Substitutions in a minibinder against a phenylacetyl-CoA epoxidase subunit

The target is subunit D of 1,2-phenylacetyl-CoA epoxidase, or possibly one domain of it. Its binding site is made mostly of loops, with prolines and other nonpolar side chains lying among a few small polar and acidic ones.

Target sequence: MPAESELVDALKEVIDPELMVNIVDLGLVYEVTPPTEEGGEAKVSMTLTSPACPAGPQIMQNAKAAVERVEGVGECDVTLTMDPPWSPERMTEDARDQLGIF

The binder is a helical miniprotein of 71 residues that starts as: SRRRRLARLDILFQVYKEKVLRGEGRREVERIKEELVRVLRELAREEGNEEFFEEGLREFERLLEEALRRN

Predicted structure:
Amino acid sequence: MPAESELVDALKEVIDPELMVNIVDLGLVYEVTPPTEEGGEAKVSMTLTSPACPAGPQIMQNAKAAVERVEGVGECDVTLTMDPPWSPERMTEDARDQLGIF
Amino acid sequence: SRRRRLARLDILFQVYKEKVLRGEGRREVERIKEELVRVLRELAREEGNEEFFEEGLREFERLLEEALRRN
């Protein structure tokens, strides 16, 4: 069965198309739950930088696909939540550098 | 593209609000303000709309004054 870290690594392939930064470095991924059995269901809880982000559906679909490509994952259920709301402090230093923010 | 710049502007605005609310040093707050003004000017120039820039700057300054009064 895949470890949580393998699912997080897969999620780093997912780019927010408006910011051009991966969703993990943006701090959009709140929770990742690996499957409890081989070929089982993984779960991802995530947010968006703004409730009105028009790329939300694309990002969620890409996150689902990225996790499902991990060996041992049968299906990924991606849930969007705004509780808590995203905040800039969730971004890694790498994300801030890419966006030109101190 | 315009969408990317607008998305970046929104992030910068959120960063600025957070820094002011946390009471970070005036120099850091002023650096972010300068960057936000620069991005606003770029957007106004590309759209050929000086009114957009002026309205954005006024709204920004109003929010800054509100945040500083709370600190």

All structures and binding effects described here are computed, not measured.

At the start, the binder's first helix makes the interface. Its Arg4 and Ala7 lie along the target's Glu18 to Met20 loop, and Ile11 nestles among target Leu19, Thr49, Trp86 and Ile101, with binder Leu12 and Val15 also reaching Ile101. Binder Arg8 and Gln14 hydrogen-bond to the target backbone, and Arg22 forms a salt bridge with target Glu89. Each mutant is made from, and compared with, the best binder so far, called the working design. Substitutions are always in the binder.

The first mutant has glutamate in place of Arg5 and isoleucine in place of Gln14, and it ranks worse. Arg5 has no lasting target contact, but Gln14 bonds to the backbone of target Thr49 while resting against Trp86 and Pro88. Isoleucine's side chain cannot make that bond, a plausible cost, although the mutant's placement is too uncertain to confirm it.

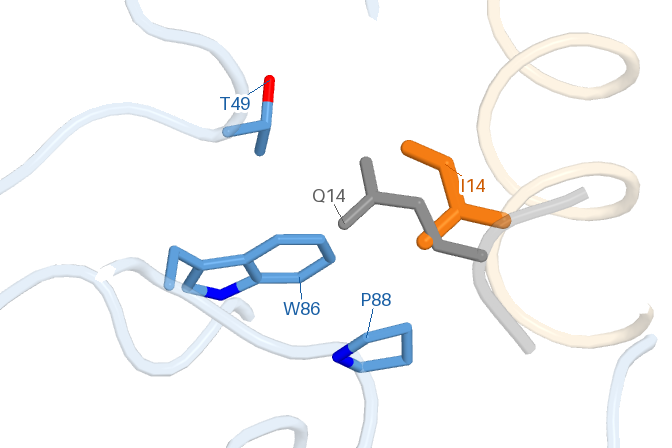
Isoleucine in place of Gln14, with the old side chain gray, the new one orange, and target Thr49, Trp86 and Pro88 blue. Only one of the repeated predictions is pictured each time, with dashes for its possible hydrogen bonds; the discussion ignores those that don't recur across predictions.

Arginine in place of Gln14, methionine in place of binder Glu18 and proline in place of Arg31 are together predicted to diminish binding. No reliable complex emerges. Arginine may be too long for the glutamine's niche, and proline, lacking a backbone hydrogen-bond donor, may disrupt the second helix.

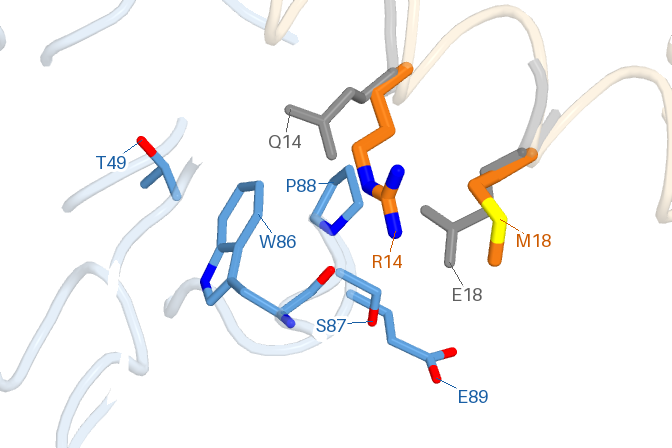
Arginine in place of Gln14 and methionine in place of Glu18, laid onto the earlier pose beside target Thr49, Trp86, Pro88 and Glu89.

With leucine in place of Ala7 and tyrosine in place of Arg31, the binder scores below the working design. Ala7 sits against target Glu18 and Leu19, whereas Arg31 only grazes target Phe102. Leucine might crowd the loop, but its new contacts cannot be assigned.

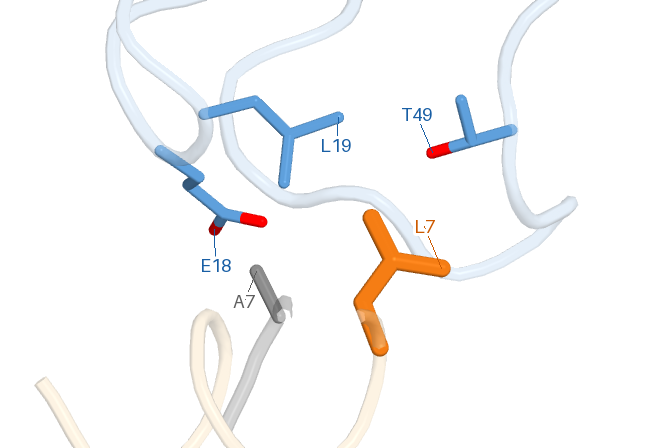
Leucine in place of Ala7, near target Glu18, Leu19 and Thr49.

Leucine in place of binder Glu18, paired with tyrosine in place of Phe53, is predicted to boost binding. The old glutamate lies on target Pro88, close to the like charge of Glu89. Leucine rests against Glu89 without that repulsion, while position 53, in the third helix, has no stable target contact before or after. Either change could be responsible, and both enter the working design.

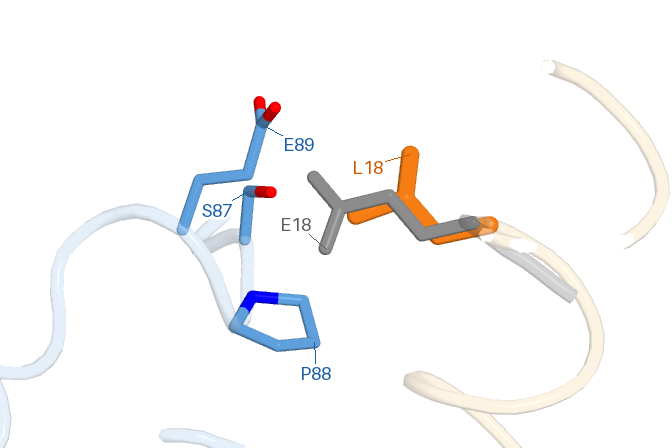
Leucine in place of binder Glu18, near target Ser87, Pro88 and Glu89.

A mutant with methionine in place of Arg8, isoleucine in place of Arg22 and proline in place of Arg31 ranks worse. Its binding geometry is unresolved, and each change is suspect. Methionine cannot supply Arg8's hydrogen bond to the backbone of target Leu99, isoleucine cannot form a salt bridge with target Glu89, and proline again lands in a helix.

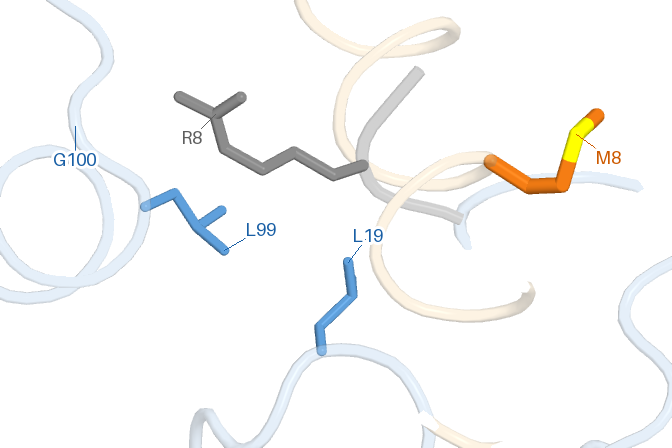
Methionine in place of Arg8, laid onto the earlier pose beside target Leu19, Leu99 and Gly100.

Serine in place of Asp10 and lysine in place of Leu63 leave the ranking about level. Aspartate brushes target Thr49 and Ser50, serine brushes only Ser50, and position 63 stays out of the interface. The working design is unchanged.

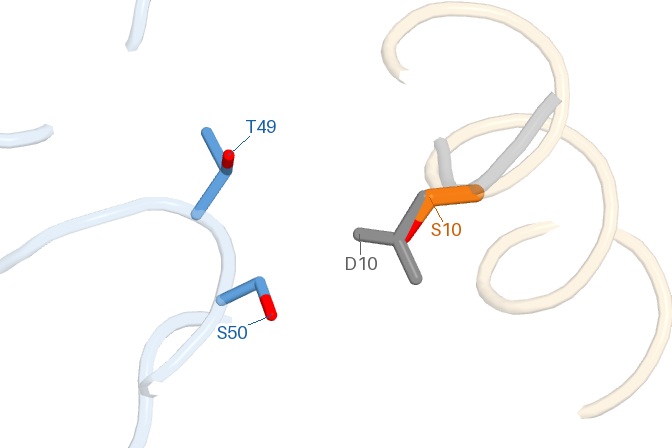
Serine in place of Asp10, near target Thr49 and Ser50.

Combining isoleucine in place of Ala7, alanine in place of Arg8 and valine in place of Ile11 is predicted to diminish binding sharply. Without a trustworthy complex, the explanation rests on the old contacts. The changes add bulk beside target Leu19, remove the side chain that bonds to target Leu99, and shorten a central nonpolar residue, and any of these could contribute.

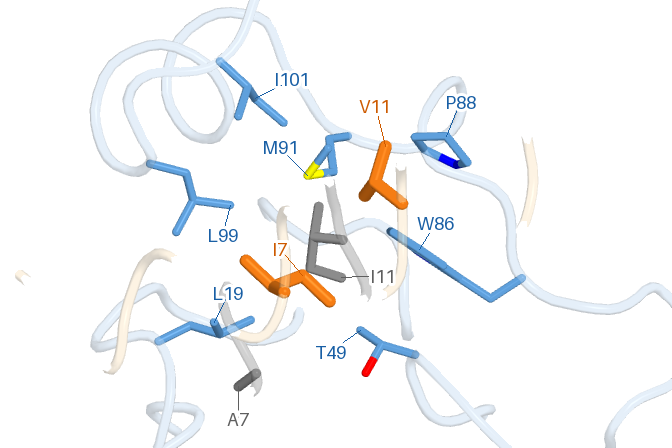
Valine in place of Ile11 and isoleucine in place of Ala7, near target Leu19, Thr49, Trp86 and Ile101.

Putting glutamate back in place of Leu18 scores about the same as the working design. The contact with target Pro88 returns, as does the like charge near Glu89. That repulsion therefore seems minor, and Tyr53 may have had a share in the earlier gain. Leu18 stays.

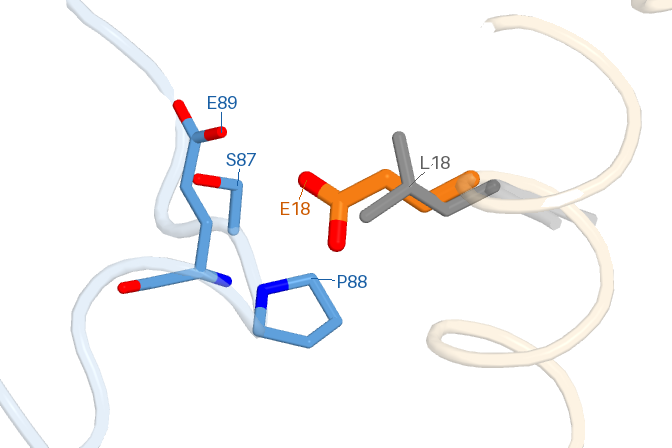
Glutamate in place of Leu18, near target Ser87, Pro88 and Glu89.

When glutamate in place of Leu18 comes with serine in place of Asp10 and isoleucine in place of Asn49, the mutant ranks worse. It cannot be placed on the target with confidence. The first two changes were tolerated in separate mutants, so the cost may lie in combining them or in losing Asn49, a loop residue outside the interface that could help the binder's chain turn.

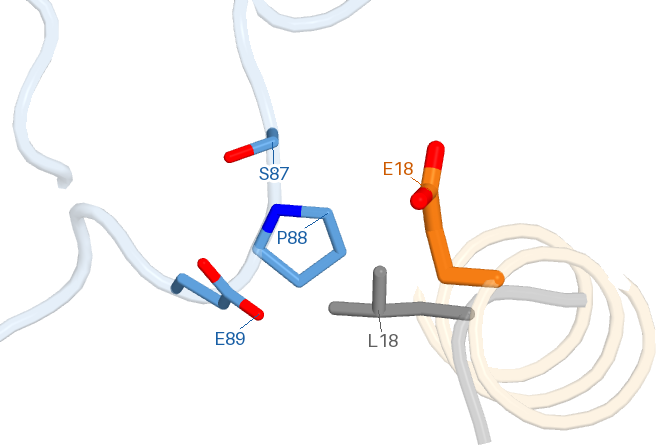
Glutamate in place of Leu18 in this triple mutant, beside target Ser87, Pro88 and Glu89.

Methionine in place of Phe52, on its own, scores above the working design and is carried forward. Neither side chain at this third-helix position holds a consistent contact with the target at this stage, so the contacts do not explain the gain. A more flexible side chain may let the helices settle differently.

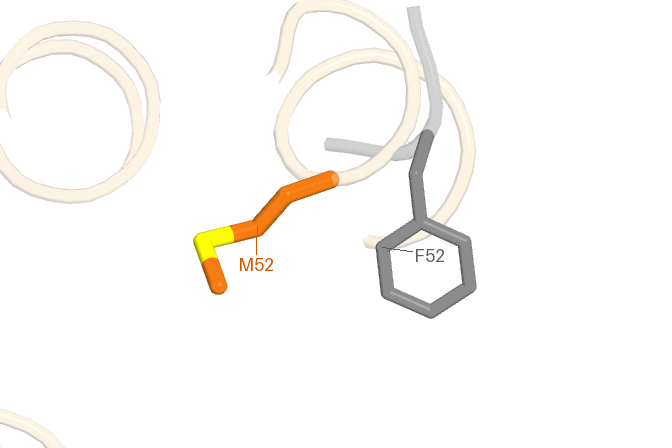
Methionine in place of Phe52, with no target residue close enough to draw.

Threonine in place of Asp10 plus methionine in place of Leu64 ranks far worse. Asp10 only skims target Ser50, Leu64 has no regular partner on the target, and the mutant gives no dependable complex. The contacts leave this large drop unexplained.

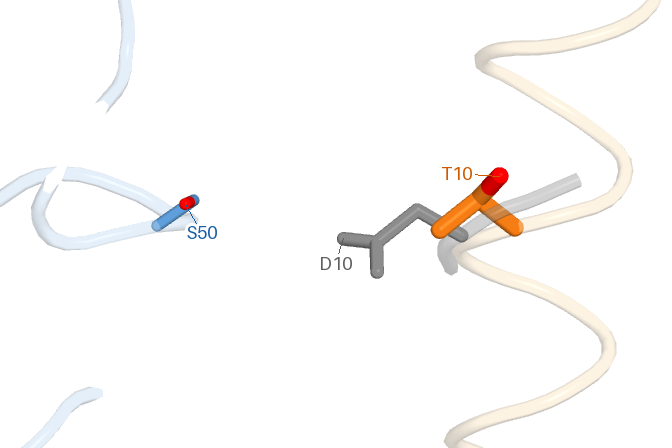
Threonine in place of Asp10, near target Ser50.

With tyrosine in place of Arg3, valine in place of Ala7 and methionine in place of Ile11, the binder scores far below the working design. In that design, Arg3 forms a salt bridge with target Glu18, which neutral tyrosine cannot replace. The other changes reshape the surface facing target Leu19 and may spoil the fit, though the new arrangement is uncertain.

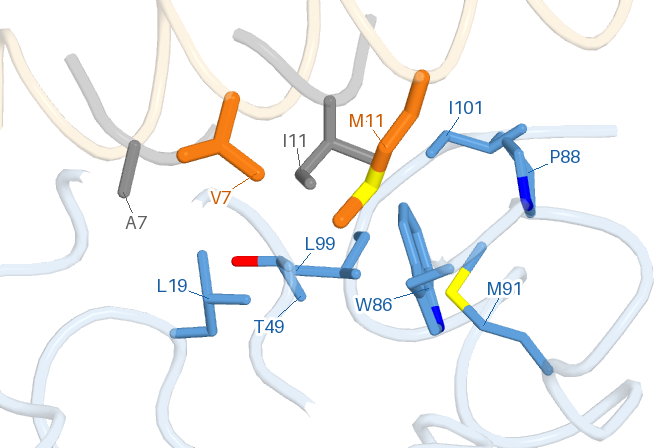
Methionine in place of Ile11 and valine in place of Ala7, near target Leu19, Thr49, Trp86 and Ile101.

Glutamate in place of Leu21, arginine in place of Glu35 and tyrosine in place of Glu59 are jointly predicted to diminish binding. None of the old residues engages the target steadily. Of the new ones only Arg35 does, reaching from the second helix to hydrogen-bond with the backbone of target Gly100. The contacts do not account for the loss, but they show that an added bond need not mean a better design.

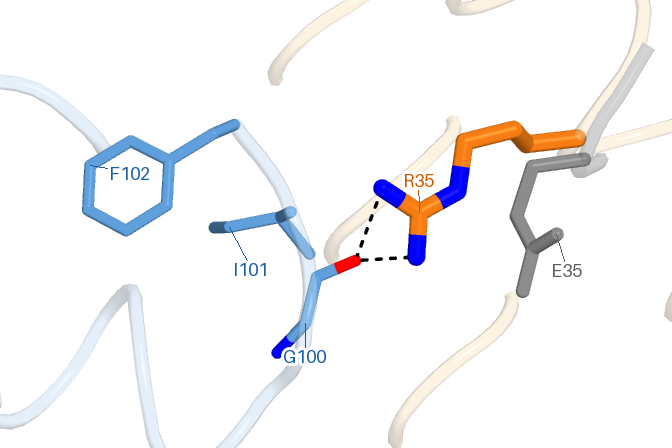
Arginine in place of Glu35, near target Gly100, Ile101 and Phe102.

Arginine in place of Glu34, together with tyrosine in place of Glu59, makes little difference to the ranking. Both positions, on the second and third helices respectively, remain without a settled target contact. Neither substitution is kept.

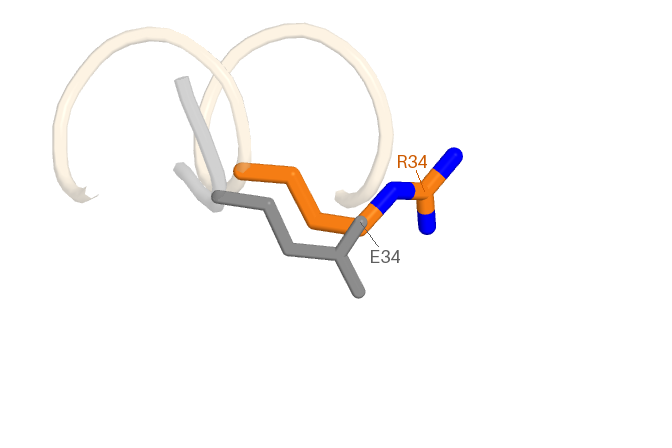
Arginine in place of Glu34, with no target residue near enough to show.

A mutant carrying threonine in place of Asp10, arginine in place of Lys19 and lysine in place of Arg41 ranks far worse. Asp10 and Lys19 make only glancing contact with target Ser50 and Phe102, respectively, and Arg41 lies outside the interface. The lysine and arginine swaps preserve charge, which casts suspicion on threonine, but there is no reliable complex to reveal a cause.

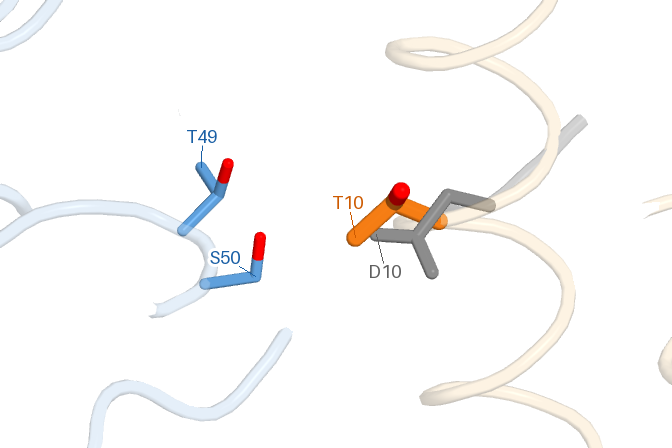
Threonine in place of Asp10, near target Thr49 and Ser50.

Methionine in place of Arg3 with histidine in place of Lys19 is predicted to diminish binding greatly. Methionine cannot keep the salt bridge to target Glu18, while Lys19 has only a faint touch on target Phe102 to lose. The mutant's position is unclear, but the missing charge pair is a reasonable guess, consistent with the mutant that had tyrosine at position 3.

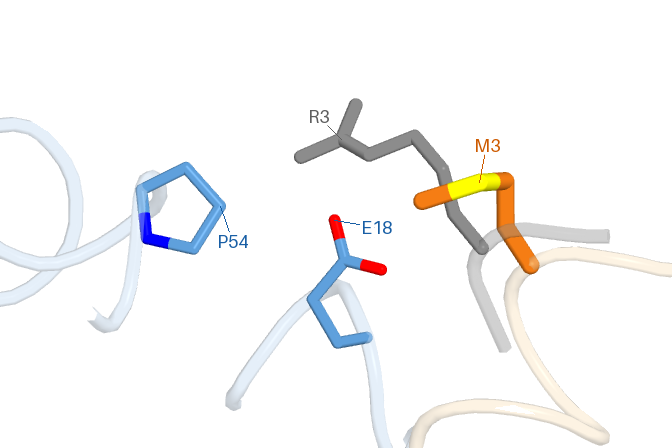
Methionine in place of Arg3, near target Glu18 and Pro54.

Leucine in place of Gln14 and tyrosine in place of Leu18 give a mutant that scores far below the working design. Leucine gives up the hydrogen bond to target Thr49, and tyrosine adds bulk beside target Glu89. As with the other mutants that replace Gln14, no convincing complex results, which suggests that the glutamine helps position the helix.

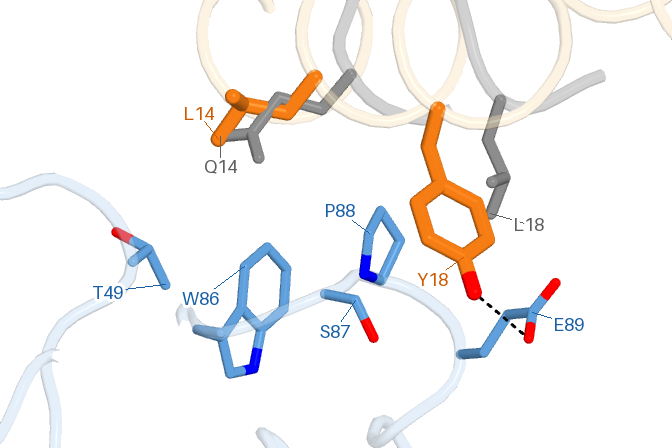
Tyrosine in place of Leu18 and leucine in place of Gln14, near target Thr49, Trp86, Pro88 and Glu89.

Threonine in place of Asp10, histidine in place of Leu40 and tyrosine in place of Glu59 are together predicted to boost binding greatly, and all three join the working design. Where aspartate skimmed target Ser50, Thr10 sits against Thr49. His40, on the second helix, lightly meets target Ala52. Position 59, previously disengaged, now lies on target Pro51 and Met82, nonpolar surfaces well suited to an aromatic ring.

The wider interface shifts too. Binder Val15 gains target Phe102, Leu18 gains target Pro88, and Met52 gains target Ala52. Meanwhile Arg3 loses its salt bridge, Arg4 leaves target Met20, and Ala7 leaves target Glu18. Thr10 and Tyr59 each appeared in earlier mutants that brought no improvement, so their value probably depends on each other, on His40, or on both.

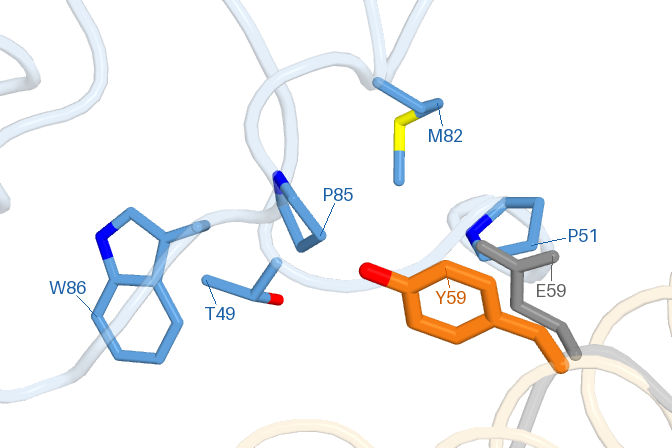
Tyrosine in place of Glu59, with the old binder laid onto the new pose, near target Thr49, Pro51, Met82, Pro85 and Trp86.

Restoring glutamate in place of Tyr59, with no other change, ranks far worse. Glutamate still reaches target Pro51 but not Met82. Binder Val15 loses target Phe102 and Glu55 loses target Pro51, although Arg4 picks up target Glu18. This isolates the tyrosine as important in this setting, perhaps because its ring holds the third helix against the target, and it stays.

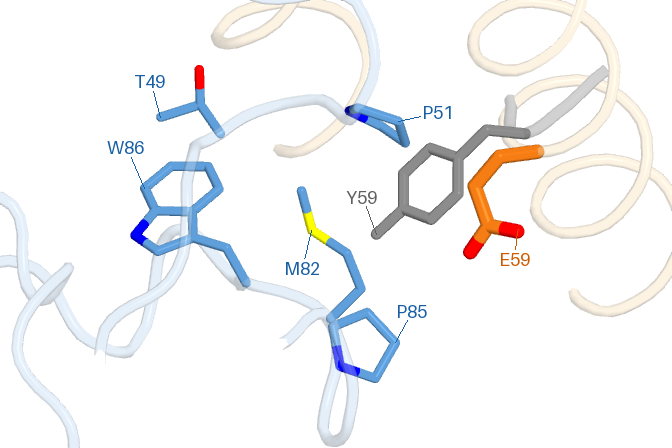
Glutamate in place of Tyr59, near target Thr49, Pro51, Met82, Pro85 and Trp86.

The best design overall thus carries Thr10, Leu18, His40, Met52, Tyr53 and Tyr59. It ranks far better than the start, and its interface is predicted with confidence.

Final sequence: SRRRRLARLTILFQVYKLKVLRGEGRREVERIKEELVRVHRELAREEGNEEMYEEGLRYFERLLEEALRRN

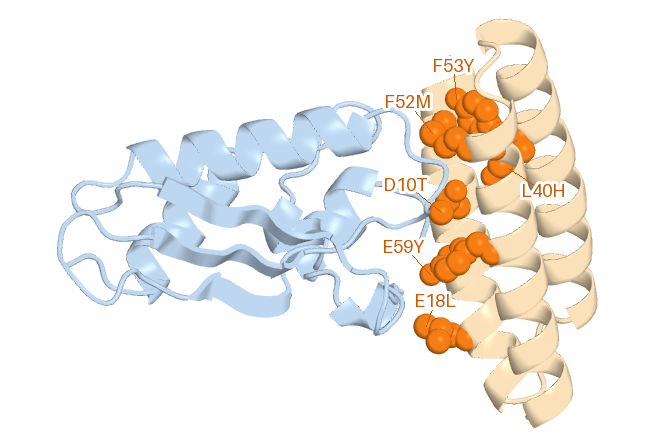
The whole final complex, with the target pale blue, the binder pale orange and side chains that differ from the start as orange spheres.

The predictions favor a binder that meets this target with its first and third helices. On the first, they favor a small Ala7 against target Leu19, and nonpolar Ile11, Leu12 and Val15 across the patch formed by target Trp86, Pro88, Ile101 and Phe102. Arg8 and Gln14 supply hydrogen bonds to the target backbone, and Arg3 stays beside target Glu18 and Pro54. These preferences are inferred from contacts and combined substitutions. Binder position 18 accepted either leucine or glutamate when tested alone.

On the third helix, single substitutions support a flexible methionine at 52, which ends up along target Ala52 to Pro54, and an aromatic tyrosine at 59 over target Pro51 and Met82, the latter in the company of Thr10 and His40. The predictions argue against enlarging Ala7, reshaping Ile11, replacing Arg3, Arg8 or Gln14, putting proline in the second helix, or returning an acidic side chain to position 59 once it faces the target.